Changes to a minibinder against a DUF1659 domain-containing protein

The target was a DUF1659 domain-containing protein from a Bacillota bacterium.

Target sequence: MKMAFIPLEDRLQLRVNVGTAQAPAYRTRAWGNVKPGVSDAVLYDFAAALGGLTAEMVENIFRVKVGELQG

Starting binder sequence: NEEEEEEEEEEEEEEDDDDDDDGGGASSKKARKRFRKKMRRIARLIKKLFSKENQEKTARKVINDYYDIIKFFGVSMSREELYKIFAKELQ

A model of the two together, with the target as the first chain:
Amino acid sequence: MKMAFIPLEDRLQLRVNVGTAQAPAYRTRAWGNVKPGVSDAVLYDFAAALGGLTAEMVENIFRVKVGELQG
Amino acid sequence: NEEEEEEEEEEEEEEDDDDDDDGGGASSKKARKRFRKKMRRIARLIKKLFSKENQEKTARKVINDYYDIIKFFGVSMSREELYKIFAKELQ
Repeated sequence: MKMAFIPLEDRLQLRVNVGTAQAPAYRTRAWGNVKPGVSDAVLYDFAAALGGLTAEMVENIFRVKVGELQG
Repeated sequence: NEEEEEEEEEEEEEEDDDDDDDGGGASSKKARKRFRKKMRRIARLIKKLFSKENQEKTARKVINDYYDIIKFFGVSMSREELYKIFAKELQ
């Protein structure tokens, strides 16, 4: 092993439809500082719970993984 | 070295229902109770997903990002009341 990926903090990005299905209007809500070792399932639950606070439809849930490469 | 990430994700099944509130009283009281339950669940998820030093900041961002939408849905809670819900859960 000559190269390492050193995980840093990840980002969660939600794409929400604040319009209608026929005339969609999308916005992105983003959250930094996500611990890199947490499961995708728990992060998904958080995104879904945020969607449940509003009537906004959560269209997509993205996890952006960030790391440092060390050689 | 790389096959142990899965164990941390099994905490979602502890999502308790709150104590039973009776249906007596106004429907706005019931809506507020359901909203508090959602906020507590979000706080528990924040504890799992964010390091201790970032938890309060994240909780404040949730409130700030969603406060105007929450008010439009008729939940009559102040920003301070929302912060208290999170603060209790993040202890």

All structures and shifts in binding described here were predicted by computation, and none was measured.

(1) The first candidate combined V62T and D65S in the binder's second helix. Val62 had rested against target Trp31 and Leu50, while Asp65 only grazed target Arg29 and Trp31. Predicted binding was unchanged, and the starting design remained the baseline. Thr62 hydrogen-bonded to Trp31, and Ser65 formed a backbone hydrogen bond with Arg29. These polar contacts may simply have offset the nonpolar packing that was lost.

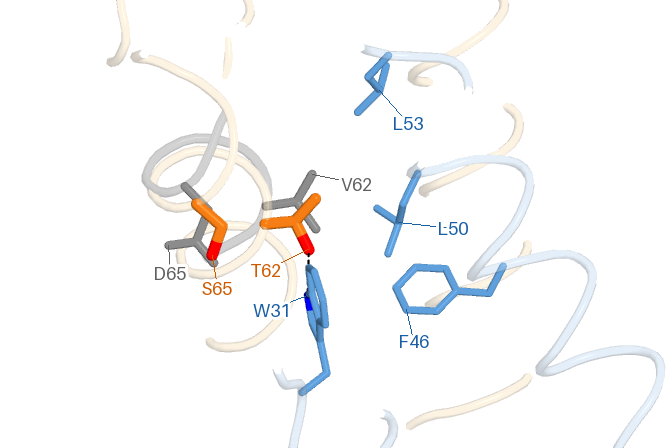
V62T and D65S, with old side chains in gray, new ones in orange, and target Trp31, Phe46, Leu50 and Leu53 in blue. Throughout, dashed lines are the polar contacts of just the one model drawn; the text follows the consensus of the predictions, so the two can differ.

(2) F50L altered the loop between the binder's helices, where Phe50 lay against target Asn33, Val34 and Phe46. The change was predicted to be tolerated, and the baseline stood. Leu50 retained only the Asn33 contact, suggesting that the aromatic ring was dispensable when another hydrophobic side chain took its place.

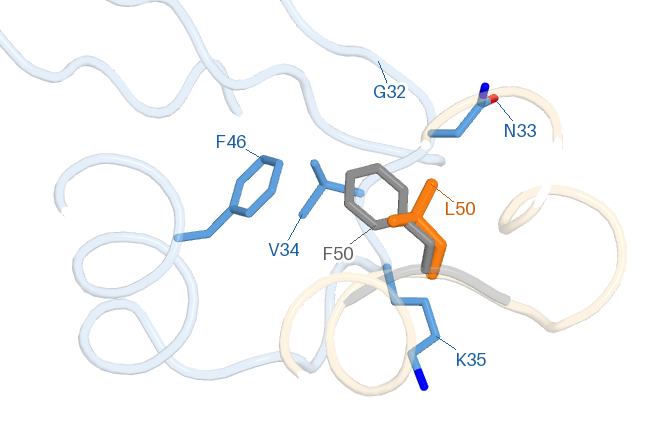
F50L beside target Asn33, Val34 and Phe46.

(3) F50E placed an acid at the same position, again replacing the ring that met target Asn33, Val34 and Phe46. This candidate underperformed the baseline in silico and was dropped. Like leucine, Glu50 touched only Asn33, so lost contacts did not account for the difference. More probably, a carboxylate was costly to place beside nonpolar residues that could not replace its surrounding water.

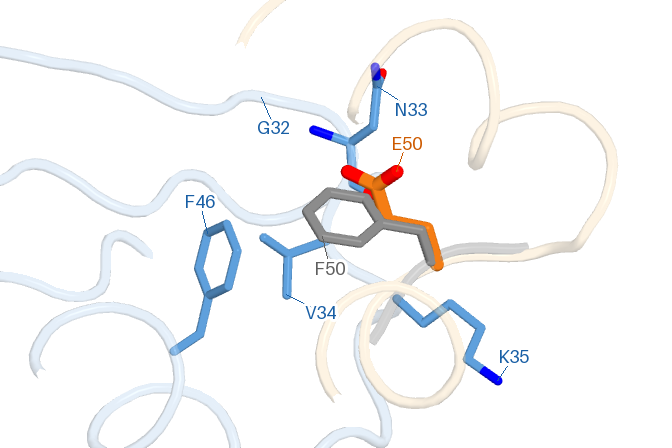
F50E near target Asn33, Val34 and Phe46.

(4) E12K reversed a charge in the binder's acidic N-terminal stretch, where Glu12 had no lasting contact with the target. Predicted binding stayed level, and the change was not kept. Lys12 also found no stable partner, so the charge here probably lay too far from the interface to matter.

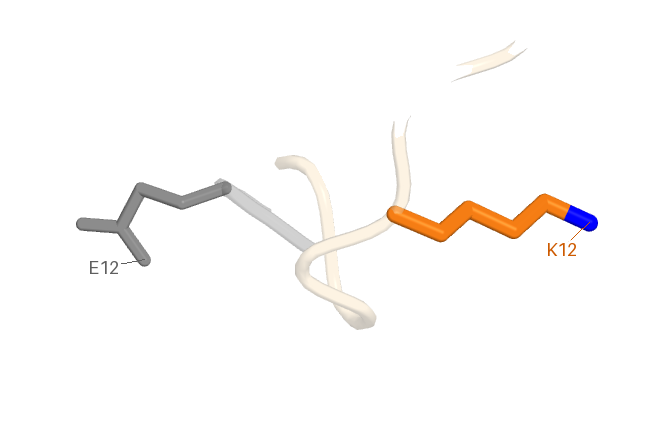
E12K, with the old binder overlaid on the new pose and no target residue close enough to be drawn.

(5) N54Q, in the binder's second helix, was paired with I69G, in the loop after it. Asn54 had hydrogen-bonded to target Glu9 and leaned on target Asn33; Ile69 had covered target Thr54. The pair performed on a par with the baseline in silico and was set aside. Gln54 hydrogen-bonded to Asn33 instead of Glu9, and Gly69 only brushed target Leu53 and Thr54. Either neither original contact was essential, or the two effects cancelled.

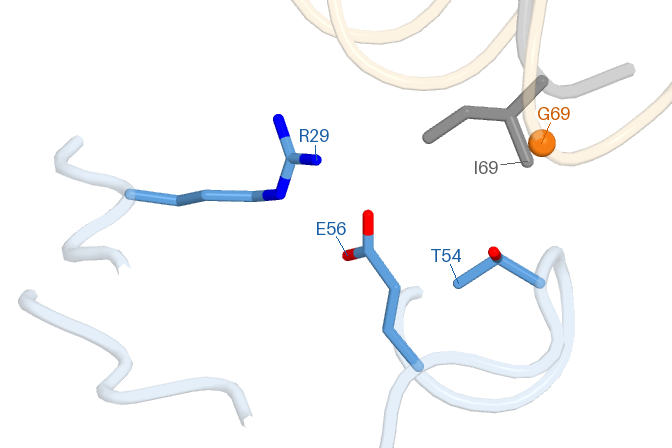
I69G with target Arg29, Thr54 and Glu56.

(6) E12N exchanged binder Glu12, which had no steady partner on the target, for a neutral amide. No appreciable effect on binding was predicted, leaving the baseline in place. Asn12 likewise failed to engage the target, consistent with a position exposed to solvent.

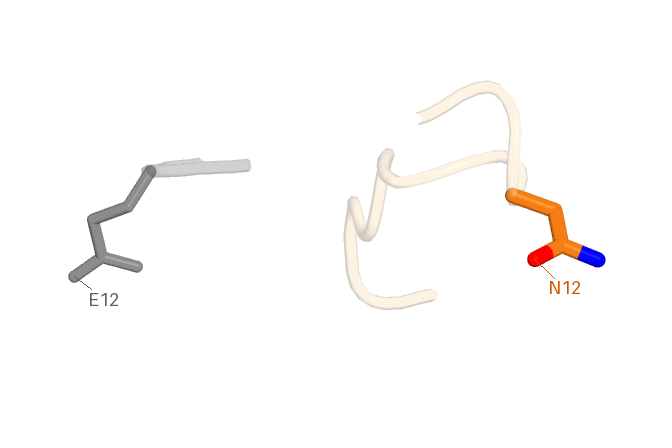
E12N, with the old binder superimposed on the new pose and no target residue within drawing range.

(7) L45V and L49R both fell in the binder's first helix. Leu45 had contacted target Asp45 and Phe46. Leu49 had nestled among target Val38, Val42, Leu43 and Phe46 while sharing a main-chain hydrogen bond with target Lys35. Together the changes were predicted to weaken binding severely, and they were discarded. The binder adopted a different pose, with Val45 on target Thr54 and Arg49 on Thr54 and Ala55. A long, charged arginine probably could not occupy the hydrophobic site, although the shorter Val45 may also have contributed.

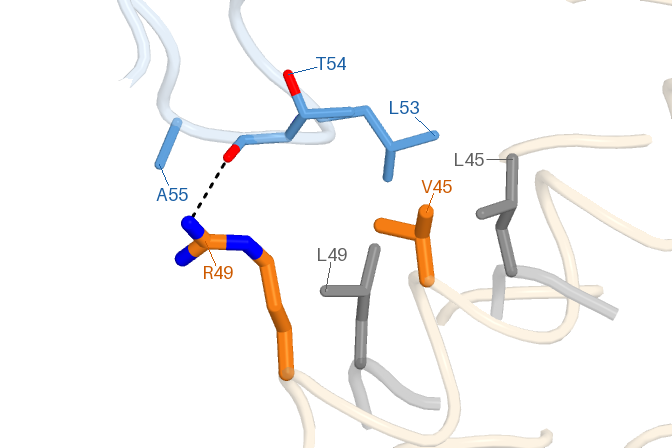
L49R and L45V near target Leu53, Thr54 and Ala55, with the old binder overlaid on the new pose.

(8) E12Y introduced an aromatic ring in place of binder Glu12, a loop residue without persistent target contacts. The candidate matched the baseline in silico and did not replace it. Tyr12 made no stable contact either, presumably because no target surface lay within its reach.

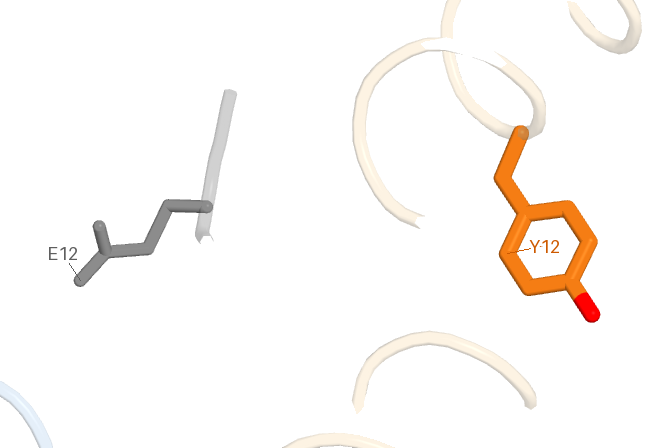
E12Y, with the old binder laid over the new pose and no target residue near enough to appear.

(9) E12Q removed the charge of binder Glu12, which sat clear of the target, while preserving its length. Predicted binding was essentially the same, so the baseline was retained. Gln12 remained unengaged. Taken with the lysine, asparagine and tyrosine variants, this suggested that neither charge nor size mattered much here.

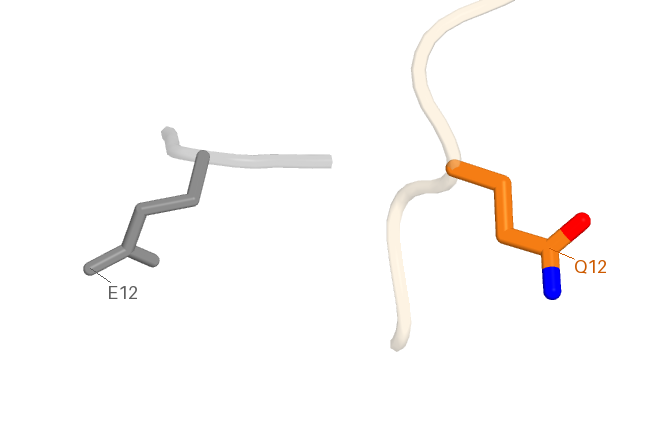
E12Q, with the old binder overlaid on the new pose and no target residue close enough to show.

(10) L49Y enlarged binder Leu49, which fitted against target Val38, Val42, Leu43 and Phe46 and bonded through its backbone to target Lys35. The change was predicted to be highly damaging and was rejected. The binder could not be placed on the target with confidence, so no contacts could be assigned to Tyr49. A rigid ring with a polar hydroxyl plausibly fitted poorly in a site that accommodated branched, aliphatic leucine.

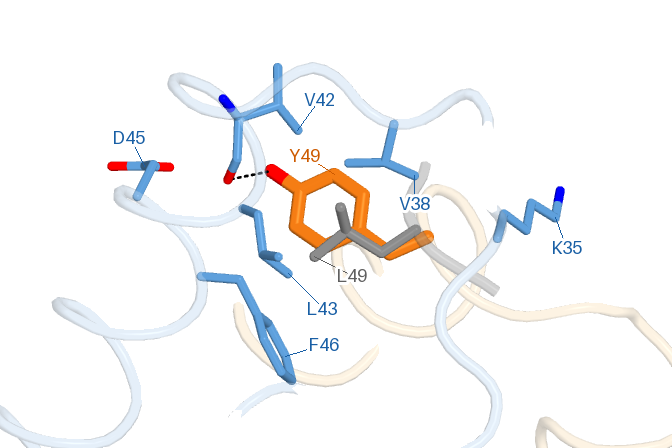
L49Y with target Lys35, Val38, Val42, Leu43 and Phe46.

(11) V62T was combined with I69V. Binder Val62 had lain against target Trp31 and Leu50, and binder Ile69 against target Thr54. This candidate outperformed the starting design in silico and became the baseline, carrying both changes forward. Thr62 hydrogen-bonded to Trp31, while Val69 touched target Glu56 as well as Thr54. Elsewhere, binder Phe50 gained contact with Trp31, and binder Phe35 lost its packing against target Leu53. A polar partner for Trp31 and a compact side chain beside Thr54 may have helped the binder settle. Neither change could be credited alone, since V62T had been neutral alongside D65S and I69V was not tested separately.

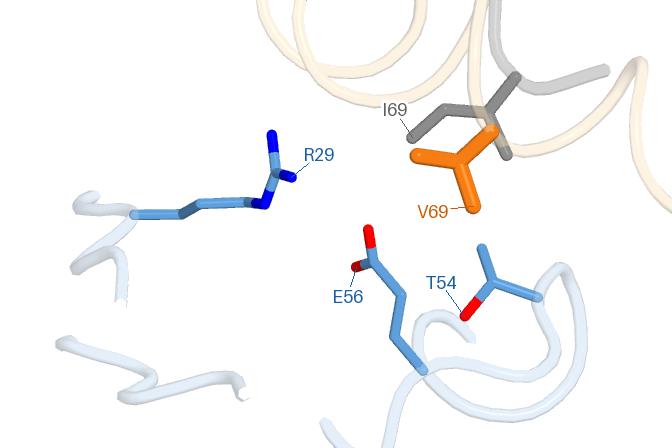
I69V beside target Arg29, Thr54 and Glu56.

(12) L49A and F50L shrank two neighboring binder residues. Leu49 had filled the site formed by target Val38, Val42, Leu43 and Phe46, and Phe50 now touched target Trp31, Asn33, Val34 and Phe46. Predicted binding was reduced, and neither change was kept. Ala49 preserved the main-chain bond to target Lys35 but lost all its packing, while Leu50 reached only Asn33 and Val34. Binder Lys61 also left Trp31. New hydrogen bonds from binder Lys47 to Lys35, and from binder Ser51 to target Glu9 and Asn33, did not compensate. Because F50L had been tolerated in the starting design, the vacated leucine site was the likelier cause.

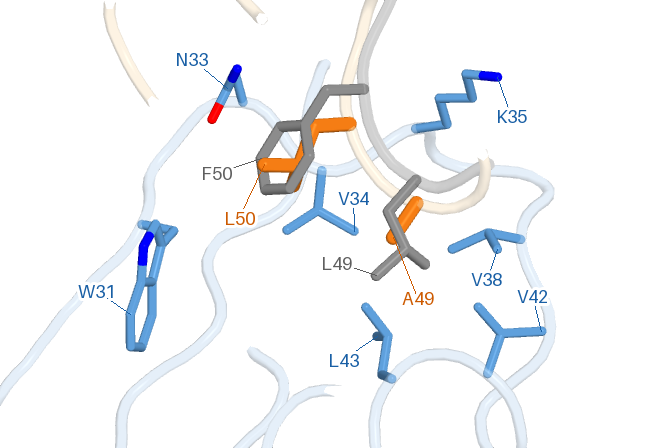
L49A and F50L among target Trp31, Asn33, Val34, Val38, Val42 and Leu43.

(13) K38T shortened Lys38 in the binder's first helix, which had hydrogen-bonded to the backbone of target Gly52. The change was predicted to be neutral, and the baseline held. Thr38 rested against target Leu53 instead, and binder Phe35 regained that residue too, while binder Phe50 lost contact with target Trp31. Modest nonpolar packing apparently substituted for the hydrogen bond.

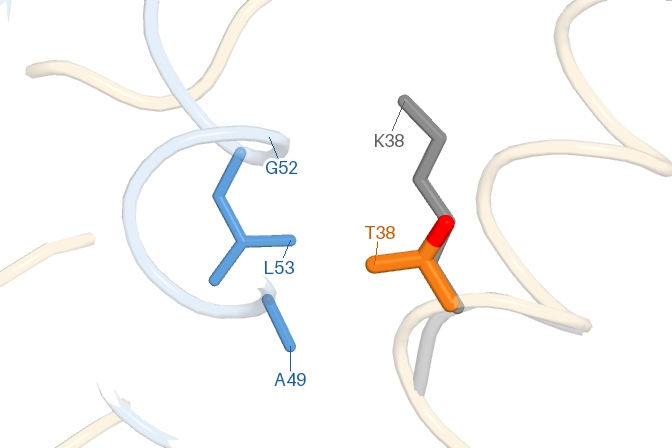
K38T near target Ala49, Gly52 and Leu53.

(14) K47Q and K61R changed one lysine in each binder helix. Lys47 had only skimmed target Lys35, whereas Lys61 had hydrogen-bonded to the backbone of target Ala30 and lain along target Trp31. Binding was predicted to be unaffected, and the pair was not adopted. Gln47 stayed marginal, and Arg61 kept the Ala30 bond without the Trp31 packing. Binder Lys71 gained contact with target Leu53, while binder Phe50 lost target Phe46. Either long, basic side chain seemed able to supply the bond to the target's strand.

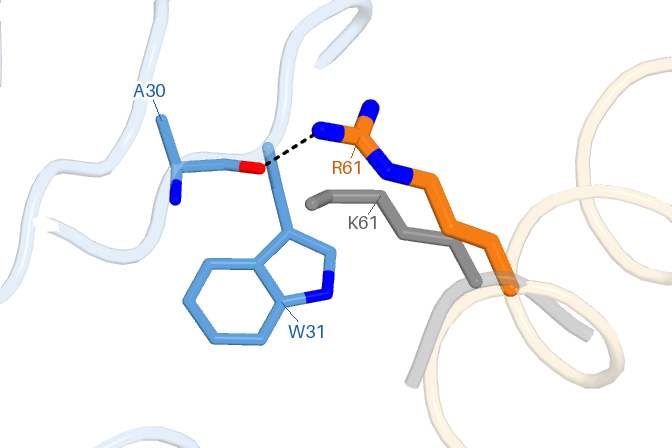
K61R alongside target Ala30 and Trp31.

(15) D17E accompanied K38T in this candidate. Binder Asp17, in the acidic N-terminal stretch, had no steady target contact, and binder Lys38 bonded to the backbone of target Gly52. In silico, the candidate was comparable to the baseline, which was kept. Glu17 remained unengaged. As with K38T alone, Thr38 and binder Phe35 met target Leu53, and binder Phe50 left target Trp31, so the longer acid appeared to add nothing.

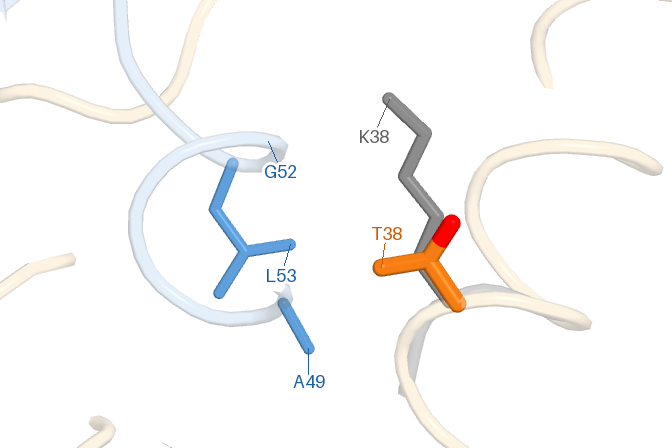
K38T with target Ala49, Gly52 and Leu53.

(16) L49Y was paired with F73Q, in the loop after the binder's second helix. Leu49 had occupied the hydrophobic site around target Val38, Val42, Leu43 and Phe46, and Phe73 had covered target Leu53, Thr54 and Ala55. The candidate underperformed by a wide margin in silico and was discarded. Tyr49 kept the main-chain bond to target Lys35 and touched Val38 and Val42, but not Leu43 or Phe46; Gln73 retained only Thr54. Binder Ile42, Leu45 and Lys48 lost contacts with target Phe46, Asp45 and Val42, respectively, although binder Phe35 gained target Leu53 and binder Lys61 gained target Ala30. The tyrosine may have pried the helices apart. Its earlier result alone made it the main suspect, leaving the effect of F73Q unresolved.

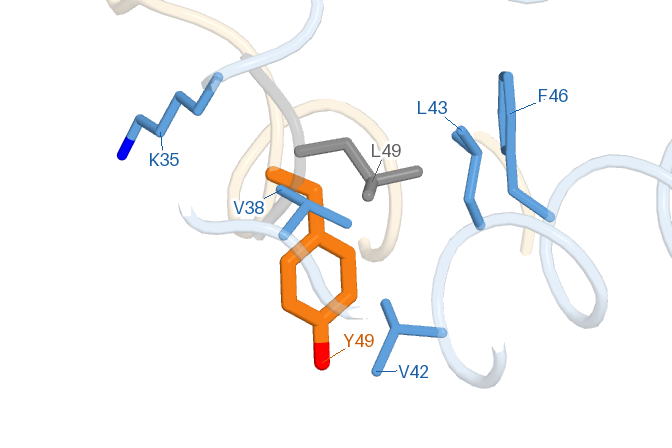
L49Y amid target Lys35, Val38, Val42, Leu43 and Phe46.

(17) N54H replaced binder Asn54, which in the current baseline simply rested against target Asn33. Predicted binding barely moved, and the change was not carried forward. His54 kept that contact and hydrogen-bonded to target Glu9, while binder Lys48 lost a backbone hydrogen bond with target Lys35. The gain and loss may have balanced, at a position that appeared to accept several polar side chains.

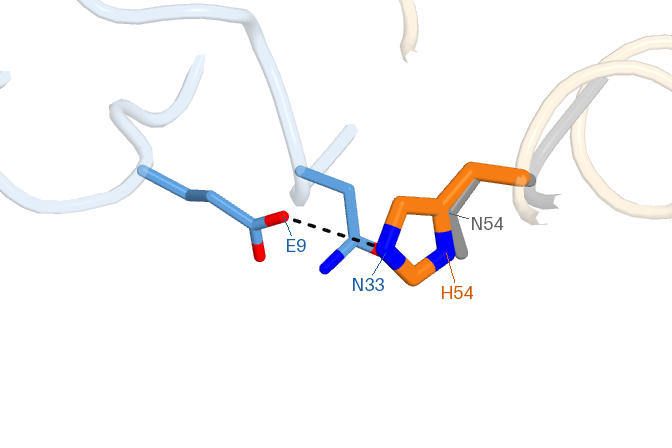
N54H beside target Glu9 and Asn33.

(18) I42V trimmed one carbon from Ile42 in the binder's first helix, which faced target Phe46, Ala49, Leu50 and Leu53. The change was predicted to be tolerated but offered no advantage over the baseline. Val42 lost only the Leu50 contact, and binder Phe35 moved back against Leu53. The smaller branched side chain probably still covered enough of this hydrophobic face.

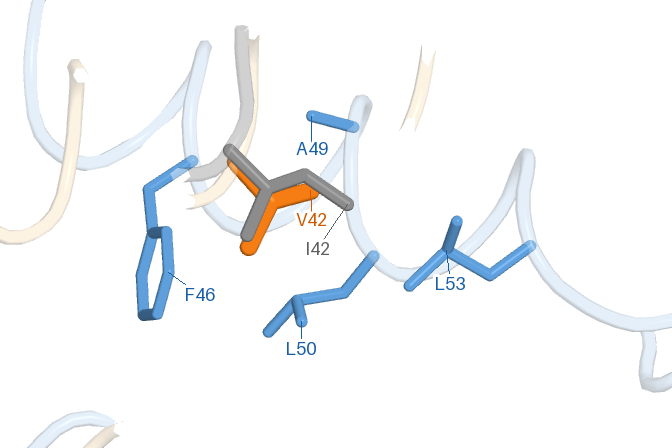
I42V against target Phe46, Ala49, Leu50 and Leu53.

(19) F35D put an acid in place of Phe35 in the binder's first helix, which in the baseline only grazed target Leu53. The change was predicted to strengthen binding and was adopted. Asp35 made no steady target contact, and binder Phe50 lost its contact with target Phe46, so the contacts did not explain the gain. One possibility was that a poorly buried ring had given way to a residue better suited to solvent and to the nearby lysines and arginines of its own helix.

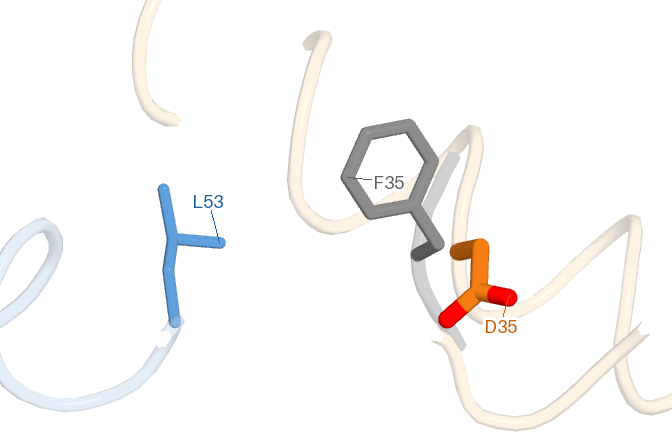
F35D near target Leu53.

The best design overall carried F35D, V62T and I69V. It far outperformed the starting design in silico, and its interface was predicted with confidence.

Final binder sequence: NEEEEEEEEEEEEEEDDDDDDDGGGASSKKARKRDRKKMRRIARLIKKLFSKENQEKTARKTINDYYDVIKFFGVSMSREELYKIFAKELQ

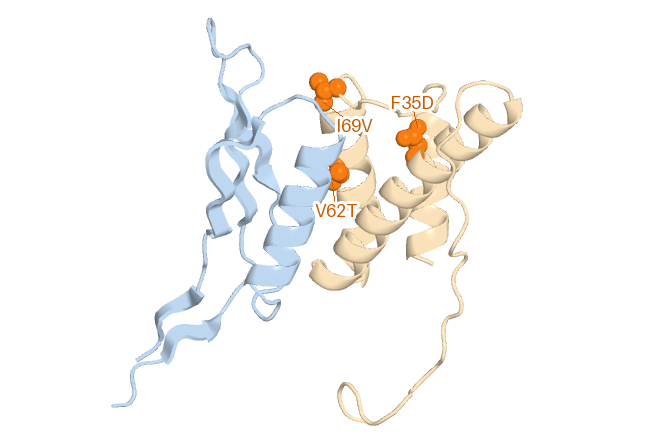
The final complex, with the target in pale blue, the binder in pale orange, and side chains that differ from the start as orange spheres.

The predictions favored a binder that covered the hydrophobic face of the target's helix, from Val42 to Leu53, with aliphatic side chains. Binder Leu49 appeared the most demanding position, fitting among target Val38, Val42, Leu43 and Phe46 while its backbone bonded to Lys35. Binder Ile42, Leu45 and Ile46 also converged on Phe46, and valine was acceptable at position 42. Binder position 50 suited a hydrophobic residue, either phenylalanine or leucine.

Along the target's strand, the favored arrangement had a long, basic residue at binder position 61 bonded to the Ala30 backbone, Thr62 bonded to Trp31, and Tyr66 spanning target Arg29, Trp31, Leu50 and Thr54. Tyr66 itself was never varied. Threonine at 62 was advantageous when paired with the compact Val69 beside target Thr54 and Glu56. Binder position 35 favored aspartate over a marginally engaged phenylalanine, whereas positions 12, 38 and 54 were permissive toward the residues tried.

The predictions argued against glutamate at binder position 50 and, above all, against replacing binder Leu49: every candidate with a smaller, aromatic or charged residue there had reduced predicted binding.